Substitutions in a minibinder against a Sesamum RNase H-like domain protein

A helical tryptophan, set among leucines and arginines, is the most distinctive residue of the site studied here. The target was a reverse transcriptase RNase H-like domain-containing protein from Sesamum, possibly a single domain of it. All structures were computed, and every verdict on binding rests on a calculated interface score, not an experiment.

Target sequence: MKSYLMKPPVLVAPIHGRHLILYVAAQESSVGILLAQKNDEGKENSVYYLSRTMTPNELKYSPIEKLCLALIFAIQKLKHYFQSHSIHLVSKANPLKYVMTKPILLDRLARWYLQLQ

Starting binder, 68 residues: SDEDLEEAILMYLASVVAKMMTGNPKVSVVFEEEEEEEEDEELEERIEKLFDKLLKKMIKFIKRVMGQ

The predicted pose of the binder on its target:
Amino acid sequence: MKSYLMKPPVLVAPIHGRHLILYVAAQESSVGILLAQKNDEGKENSVYYLSRTMTPNELKYSPIEKLCLALIFAIQKLKHYFQSHSIHLVSKANPLKYVMTKPILLDRLARWYLQLQ
Amino acid sequence: SDEDLEEAILMYLASVVAKMMTGNPKVSVVFEEEEEEEEDEELEERIEKLFDKLLKKMIKFIKRVMGQ
């Protein structure tokens, strides 16, 4: 994640029928997204890169709120990619595998889903 | 760490949001760390507390974005 944002990439056209890999980062004053895809040799090629500066109100957000902002930004900006490919969103850790099967968390997720409709 | 846990929960919620906003069911979260953690009661309690907090924040940001 961090290494892709620190080293601007040369972009390559995506291969149809393969999933895309999405990296999202929030810094103190900016948000960034990198969309990548593995080639036939297993190397990750960059497909799309975008960043933006935070507004004055956004600068006041906590670190976790800034990450949430970056995630929403990514979904909005990459909508066409989301509509045409399978997407793998990269995360550092996987504790949710054990917990998302718990009935009480599933119930809360269902209530959240209803709020969005 | 709590930061890693918060990120993992937020990424999962973002995958659900992406499915809803785009109509694509093939959005999933993958993890850089392949280290397995043993399930424990303390971890479950931490996740439960963080889940509600992060869910409310994500809903707030989604409503702001969709309402503009």

In the starting model, the binder's first helix lay across a hydrophobic surface that included target L71, I75, L96 and W112. A short binder strand paired with the target strand from I87 to S91, and a long loop led into the second helix, which ran past target R108, W112 and C68. Each trial was made from the best design so far, called the baseline, and compared with it. Substitutions always refer to the binder.

Trial 1, A8M/K26I/E36D, was inferior by the score and was discarded. No reliable bound arrangement was predicted. In the baseline, A8 of the first helix sat against target A93, P95 and L96, K26 lay against target S86 and formed a backbone hydrogen bond with target I87, and E36 had no persistent contact. Methionine may have been too bulky for the alanine's place, but the substitutions were not separated.

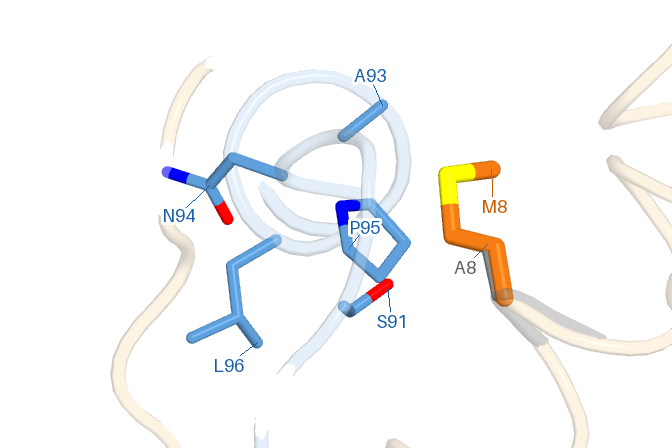
A8M near target A93, P95 and L96, with the old side chain gray, the new one orange and target residues blue. Only one of the repeated predictions is pictured each time, with dashes for its possible hydrogen bonds; only those that persist from model to model count as bonds in the text.

In trial 2, F61I proved superior by the score and became the baseline. The phenylalanine, in the second helix, had packed against target Y61, E65 and C68. Isoleucine kept those partners and added target L69, although binder V30 and E48 lost packing elsewhere. As a lone substitution it accounted for the gain, probably because a compact branched side chain fitted this helical surface better than a flat ring.

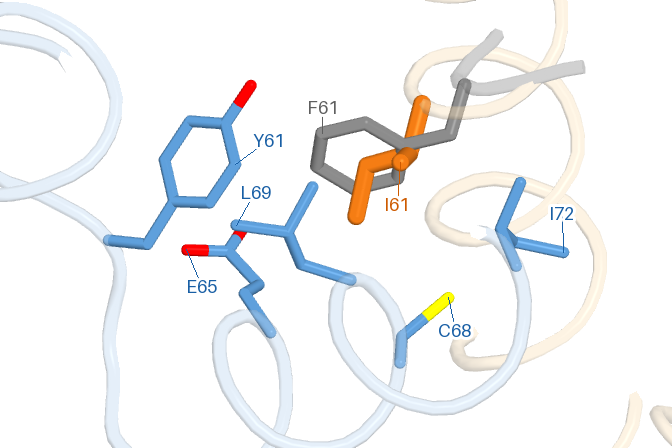
F61I with target Y61, E65, C68, L69 and I72.

V30M, in trial 3, left the score essentially unchanged and was not kept. Both side chains touched target H88, and the backbone hydrogen bonds to target L89 and S91 persisted. This strand position appeared to contribute mainly through its backbone.

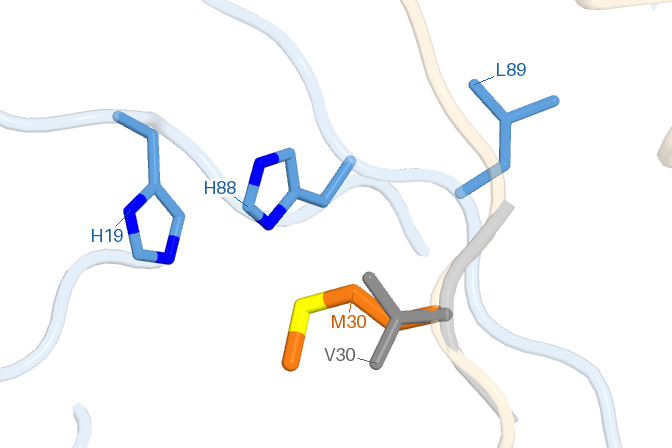
V30M with target H19, H88 and L89.

Trial 4 introduced M21Y/E35I/K63R, which was superior by the score, and all three were carried forward. Near the end of the first helix, tyrosine retained the methionine's contact with target I75 and extended to target K79, whose long aliphatic stem can support a ring. Positions 35 and 63 had lacked stable partners, but now I35 in the loop met target P95 and R63 in the second helix met target L116. Each added packing, and none could be credited alone.

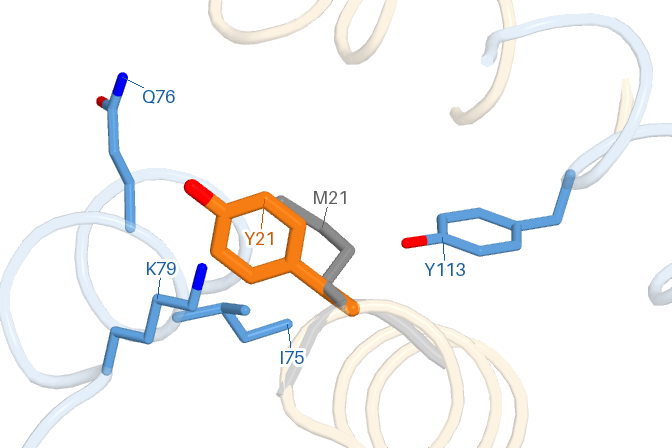
M21Y with target I75, Q76, K79 and Y113.

The score was about level for E39V/R64E/M66L in trial 5, so the baseline stood. Loop residue 39 still rested on target Y98. In the second helix, position 64 kept its hydrogen bond to target Y61 despite the charge reversal, and L66 added target Q76 to the methionine's contact with target I72. The existing contacts were thus largely reproduced.

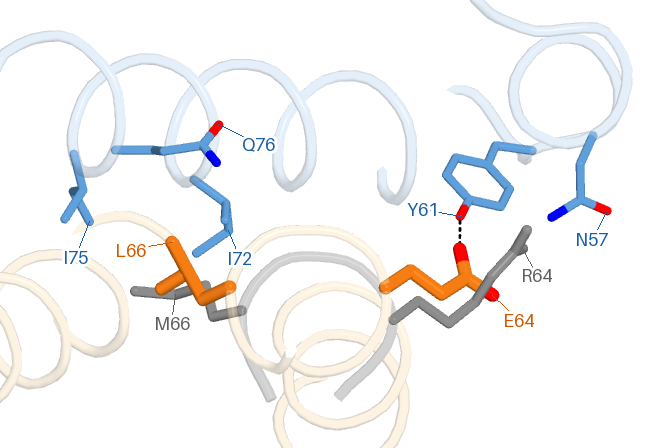
M66L and R64E with target N57, Y61, I72, I75 and Q76.

Trial 6, L10H/E44A/R64D, was far inferior by the score and was rejected. L10 in the first helix had packed among target I64, L67, C68 and L71, and histidine lost both leucines. A44 gave up the glutamate's salt bridge to target K102 and its packing on target Y98, while D64 still hydrogen-bonded to target Y61. A polar ring in a hydrophobic patch was a plausible cause, with the lost salt bridge possibly adding to it.

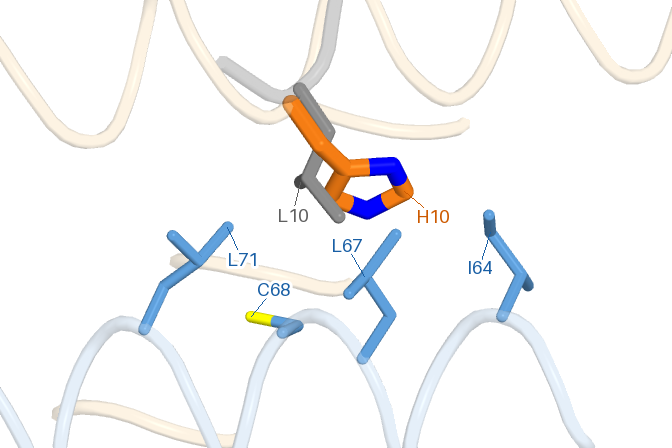
L10H with target I64, L67, C68 and L71.

In trial 7, E6Q/E33W/L43F made no appreciable difference to the score and was set aside. Q6 touched target I64 as the glutamate had. In the loop, W33 packed on target N94 but lacked the earlier backbone hydrogen bond to target K92. F43 turned a glancing contact with target Y98 into fuller packing. The larger aromatic side chains brought no net benefit in this combination.

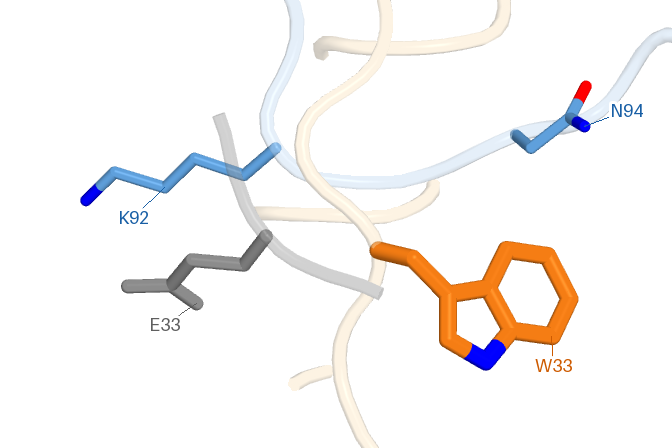
E33W with target K92 and N94, the old binder laid onto the new pose.

Y21I/F31Y/F51Y, in trial 8, scored on a par with the baseline and was not adopted. I21 held target I75 and exchanged target K79 for Y113. Y31 in the strand added target P95 to its contacts with target S91, A93 and N94. Y51 in the second helix stayed on target L105, hydrogen-bonded to its backbone and reached target V99. All three positions remained hydrophobic or aromatic, which may explain the tolerance.

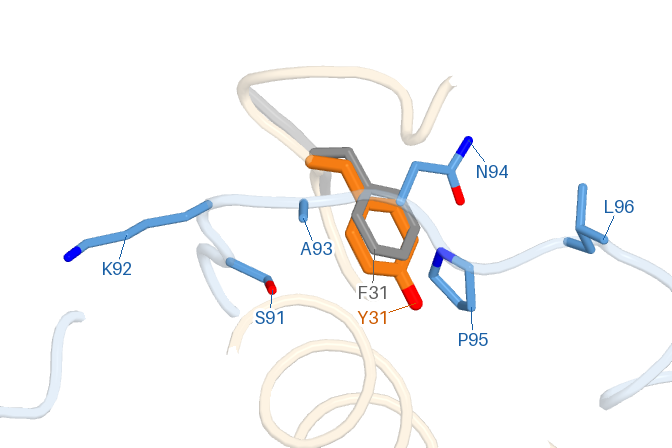
F31Y with the target segment from S91 to L96.

For L5M/E6V/I61Y in trial 9, the result was far inferior by the score, and the baseline was retained. M5 and V6 kept their respective contacts with target P95 and I64. Y61, however, touched only target Y61 and C68, losing target E65 and L69. Taken with trial 2, this suggested that an aromatic ring fitted position 61 less well than isoleucine, though the other substitutions may have contributed.

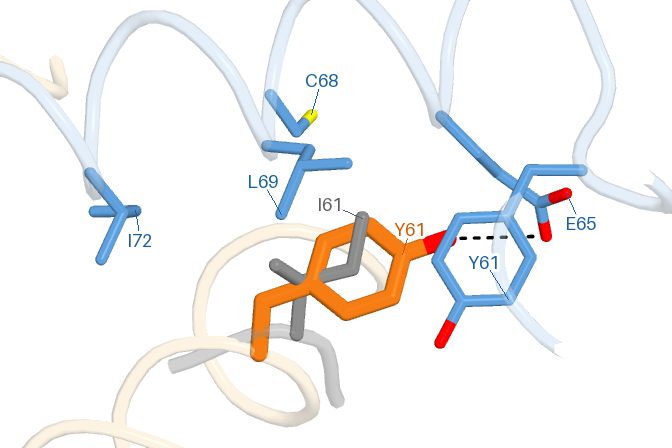
I61Y with target Y61, E65, C68, L69 and I72.

Trial 10, I47V/L55Q/I62V, was far superior by the score and supplied the new baseline. All three lay in the second helix. L55 had packed on target L109 and W112, whereas glutamine stayed against the tryptophan and hydrogen-bonded to target R108 and Q115. Its nonpolar stem and amide tip seemed suited to this boundary between greasy and polar surface. V47 moved from target Y98 and V99 to I104, and V62 kept target I72 while leaving L116. Binder L13 also gained a backbone hydrogen bond to target W112. The smaller valines may have let the helices settle differently, but their share was not isolated.

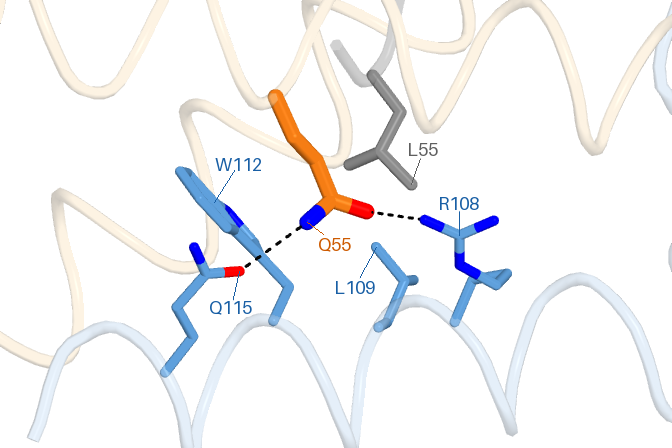
L55Q with target R108, L109, W112 and Q115.

In trial 11, E44I/Q55A/M58F was inferior by the score and was dropped. A55 still touched target W112 and hydrogen-bonded to it through the backbone, but the bonds to target R108 and Q115 disappeared, as did that from binder L13 to the tryptophan. F58 matched the methionine's contacts with target C68, I72 and W112, and I44 lost only marginal ones. Removal of the amide was the likeliest explanation.

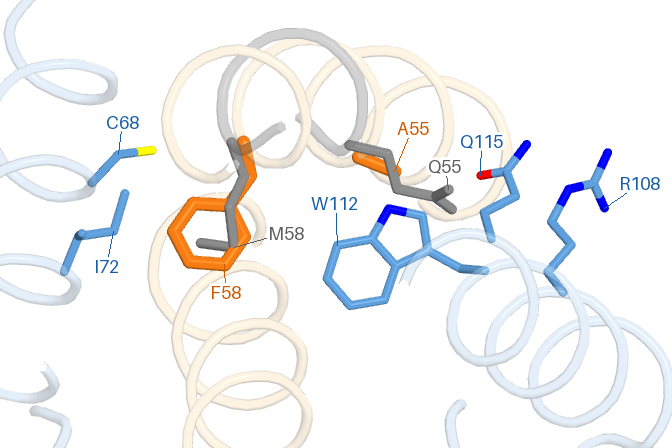
M58F and Q55A with target C68, I72, R108, W112 and Q115.

A18L/E32A/E34D, in trial 12, gave a design inferior by the score, which was not kept. L18 in the first helix added target I87 to the alanine's contacts with target I75 and F82, yet nearby binder N24 and V27 lost their packing on F82. The larger side chain may have displaced its neighbours. In the loop, A32 preserved the backbone hydrogen bonds but left target V90, and D34 lost a faint contact with target K97.

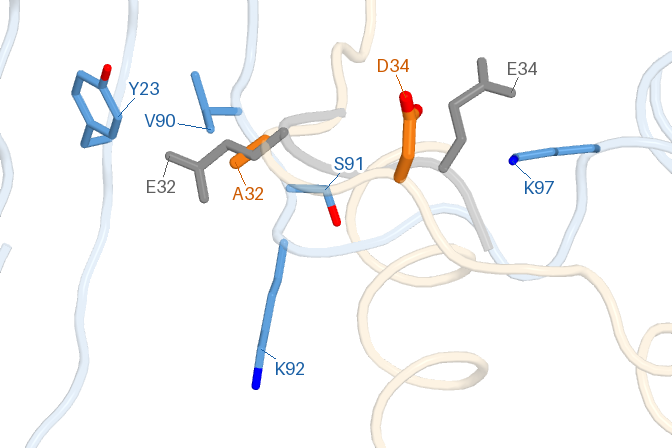
E32A and E34D with target Y23, V90, S91, K92 and K97.

Trial 13 tested A18E/E37Q/E48H, which was inferior by the score and left the baseline in place. E18 put a carboxylate against the nonpolar target I75 and F82. H48 in the second helix packed on target I104 and L105 but lost the glutamate's salt bridge and backbone hydrogen bond to target R108. Q37 added target Y98 to its contact with target P95. Either the poorly placed charge or the missing ion pair could have lowered predicted binding.

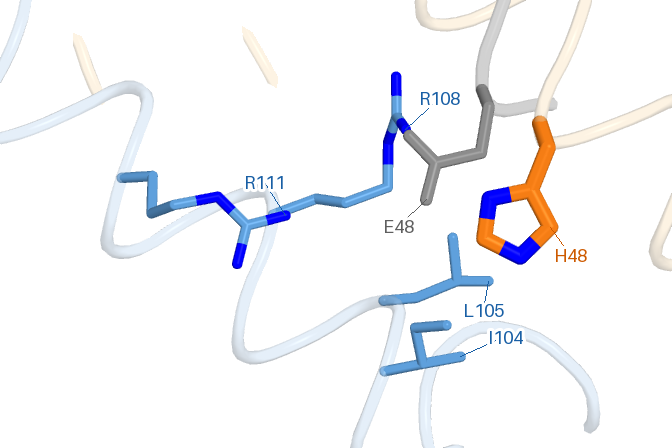
E48H with target I104, L105, R108 and R111.

With A8L/A18N/F31L in trial 14, the design was far inferior by the score and was discarded. The prediction did not settle on a dependable complex, so no new contacts could be read. In the baseline, A8 faced target P95 and L96, A18 faced target I75 and F82, and F31 covered target S91, A93 and N94. As in trial 1, enlarging A8 coincided with loss of a reliable pose, which suggested limited room without proving it.

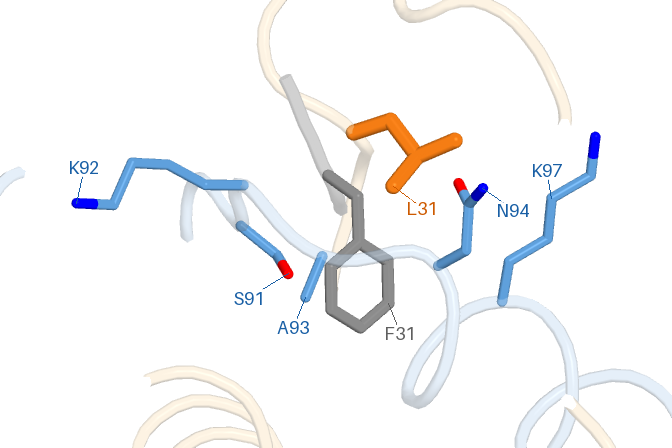
F31L with target S91, K92, A93, N94 and K97.

Trial 15, the single substitution Q55I, was inferior by the score, and glutamine was retained. Isoleucine packed on target W112, but its side chain could not hydrogen-bond to target R108 or Q115. The bond from binder L13 to target W112 was also lost. This isolated the value of glutamine and agreed with the leucine and alanine variants, indicating that nonpolar contact alone served this position less well.

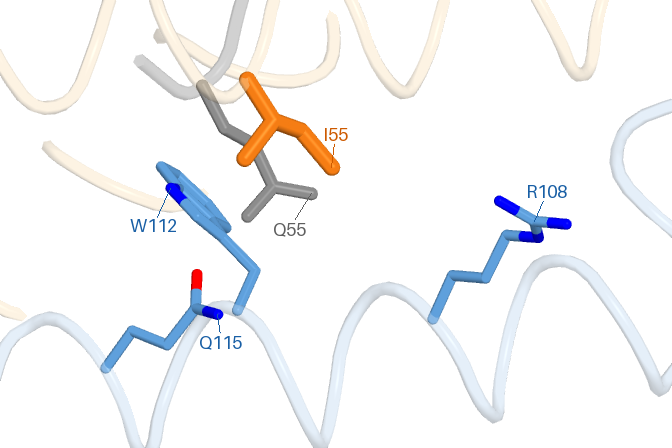
Q55I with target R108, W112 and Q115.

In trial 16, E32I/L43V/M66L roughly tied with the baseline and was not carried forward. Unlike the earlier alanine, I32 preserved packing on both target V90 and K92, along with the backbone hydrogen bonds. V43 remained on target V99, and L66 kept target I72 and Q76 while losing I75. The charge at position 32 therefore seemed dispensable.

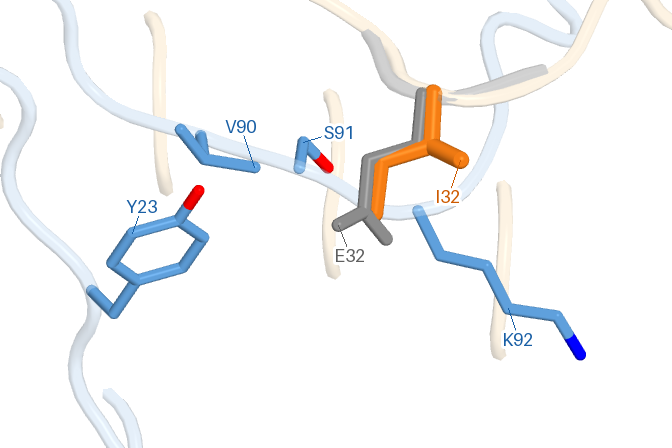
E32I with target Y23, V90, S91 and K92.

F51K alone, in trial 17, was inferior by the score and was rejected. The phenylalanine had packed against target L105, R108 and L109, while lysine left all three and touched only target W112. Binder L13 again lost its hydrogen bond to that tryptophan. Because tyrosine had been tolerated in trial 8, the cost probably came from replacing a broad ring with a flexible positive side chain near leucines and an arginine.

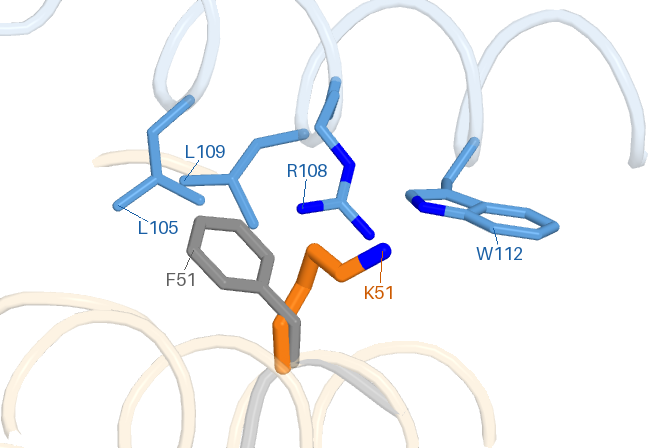
F51K with target L105, R108, L109 and W112.

Trial 18, I35L, scored much the same as the baseline and was not adopted. Isoleucine at this loop position had by then come to rest on target A93. Leucine also packed on target N94 and P95 and formed a backbone hydrogen bond with N94. The added contacts did not explain the unchanged result.

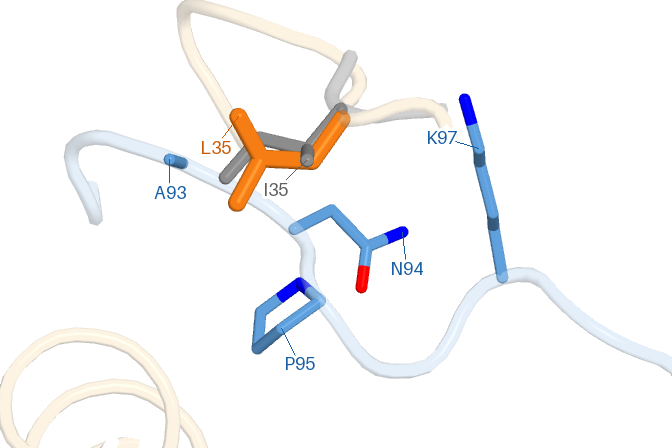
I35L with target A93, N94, P95 and K97.

The best design overall was that of trial 10, carrying M21Y/E35I/I47V/L55Q/I61-for-F61/I62V/K63R in all, with the isoleucine at 61 retained from trial 2. It was far superior to the start by the score, and its interface was predicted with confidence.

Final binder: SDEDLEEAILMYLASVVAKMYTGNPKVSVVFEEEIEEEEDEELEERVEKLFDKLQKKMIKIVRRVMGQ

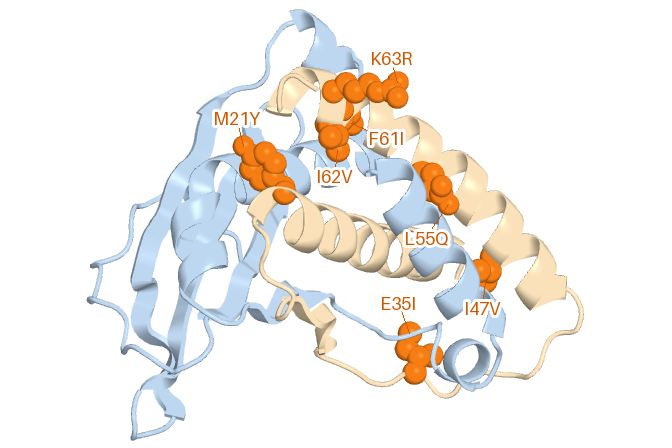
The whole final complex, with the target pale blue, the binder pale orange and the side chains that differ from the start as orange spheres.

For this target, the predictions favored a hydrophobic first helix, with L10 against target L67 and L71 and small alanines at positions 8 and 18, facing target P95/L96 and I75/F82. These preferences were inferred from grouped substitutions. The strand and the start of the loop paired with the target through their backbone and tolerated side-chain changes such as V30M and E32I.

The clearest evidence came from the second helix, where the predictions favored an aromatic ring at 51 against target L105 and L109, glutamine at 55 linking target R108 and Q115 beside W112, and isoleucine at 61 against target C68 and L69. Keeping E48 paired with target R108 was also consistent with better scores. They argued against bulk at 8 or 18, polar groups at 10 or 18, lysine at 51, a purely nonpolar side chain at 55 and an aromatic ring at 61.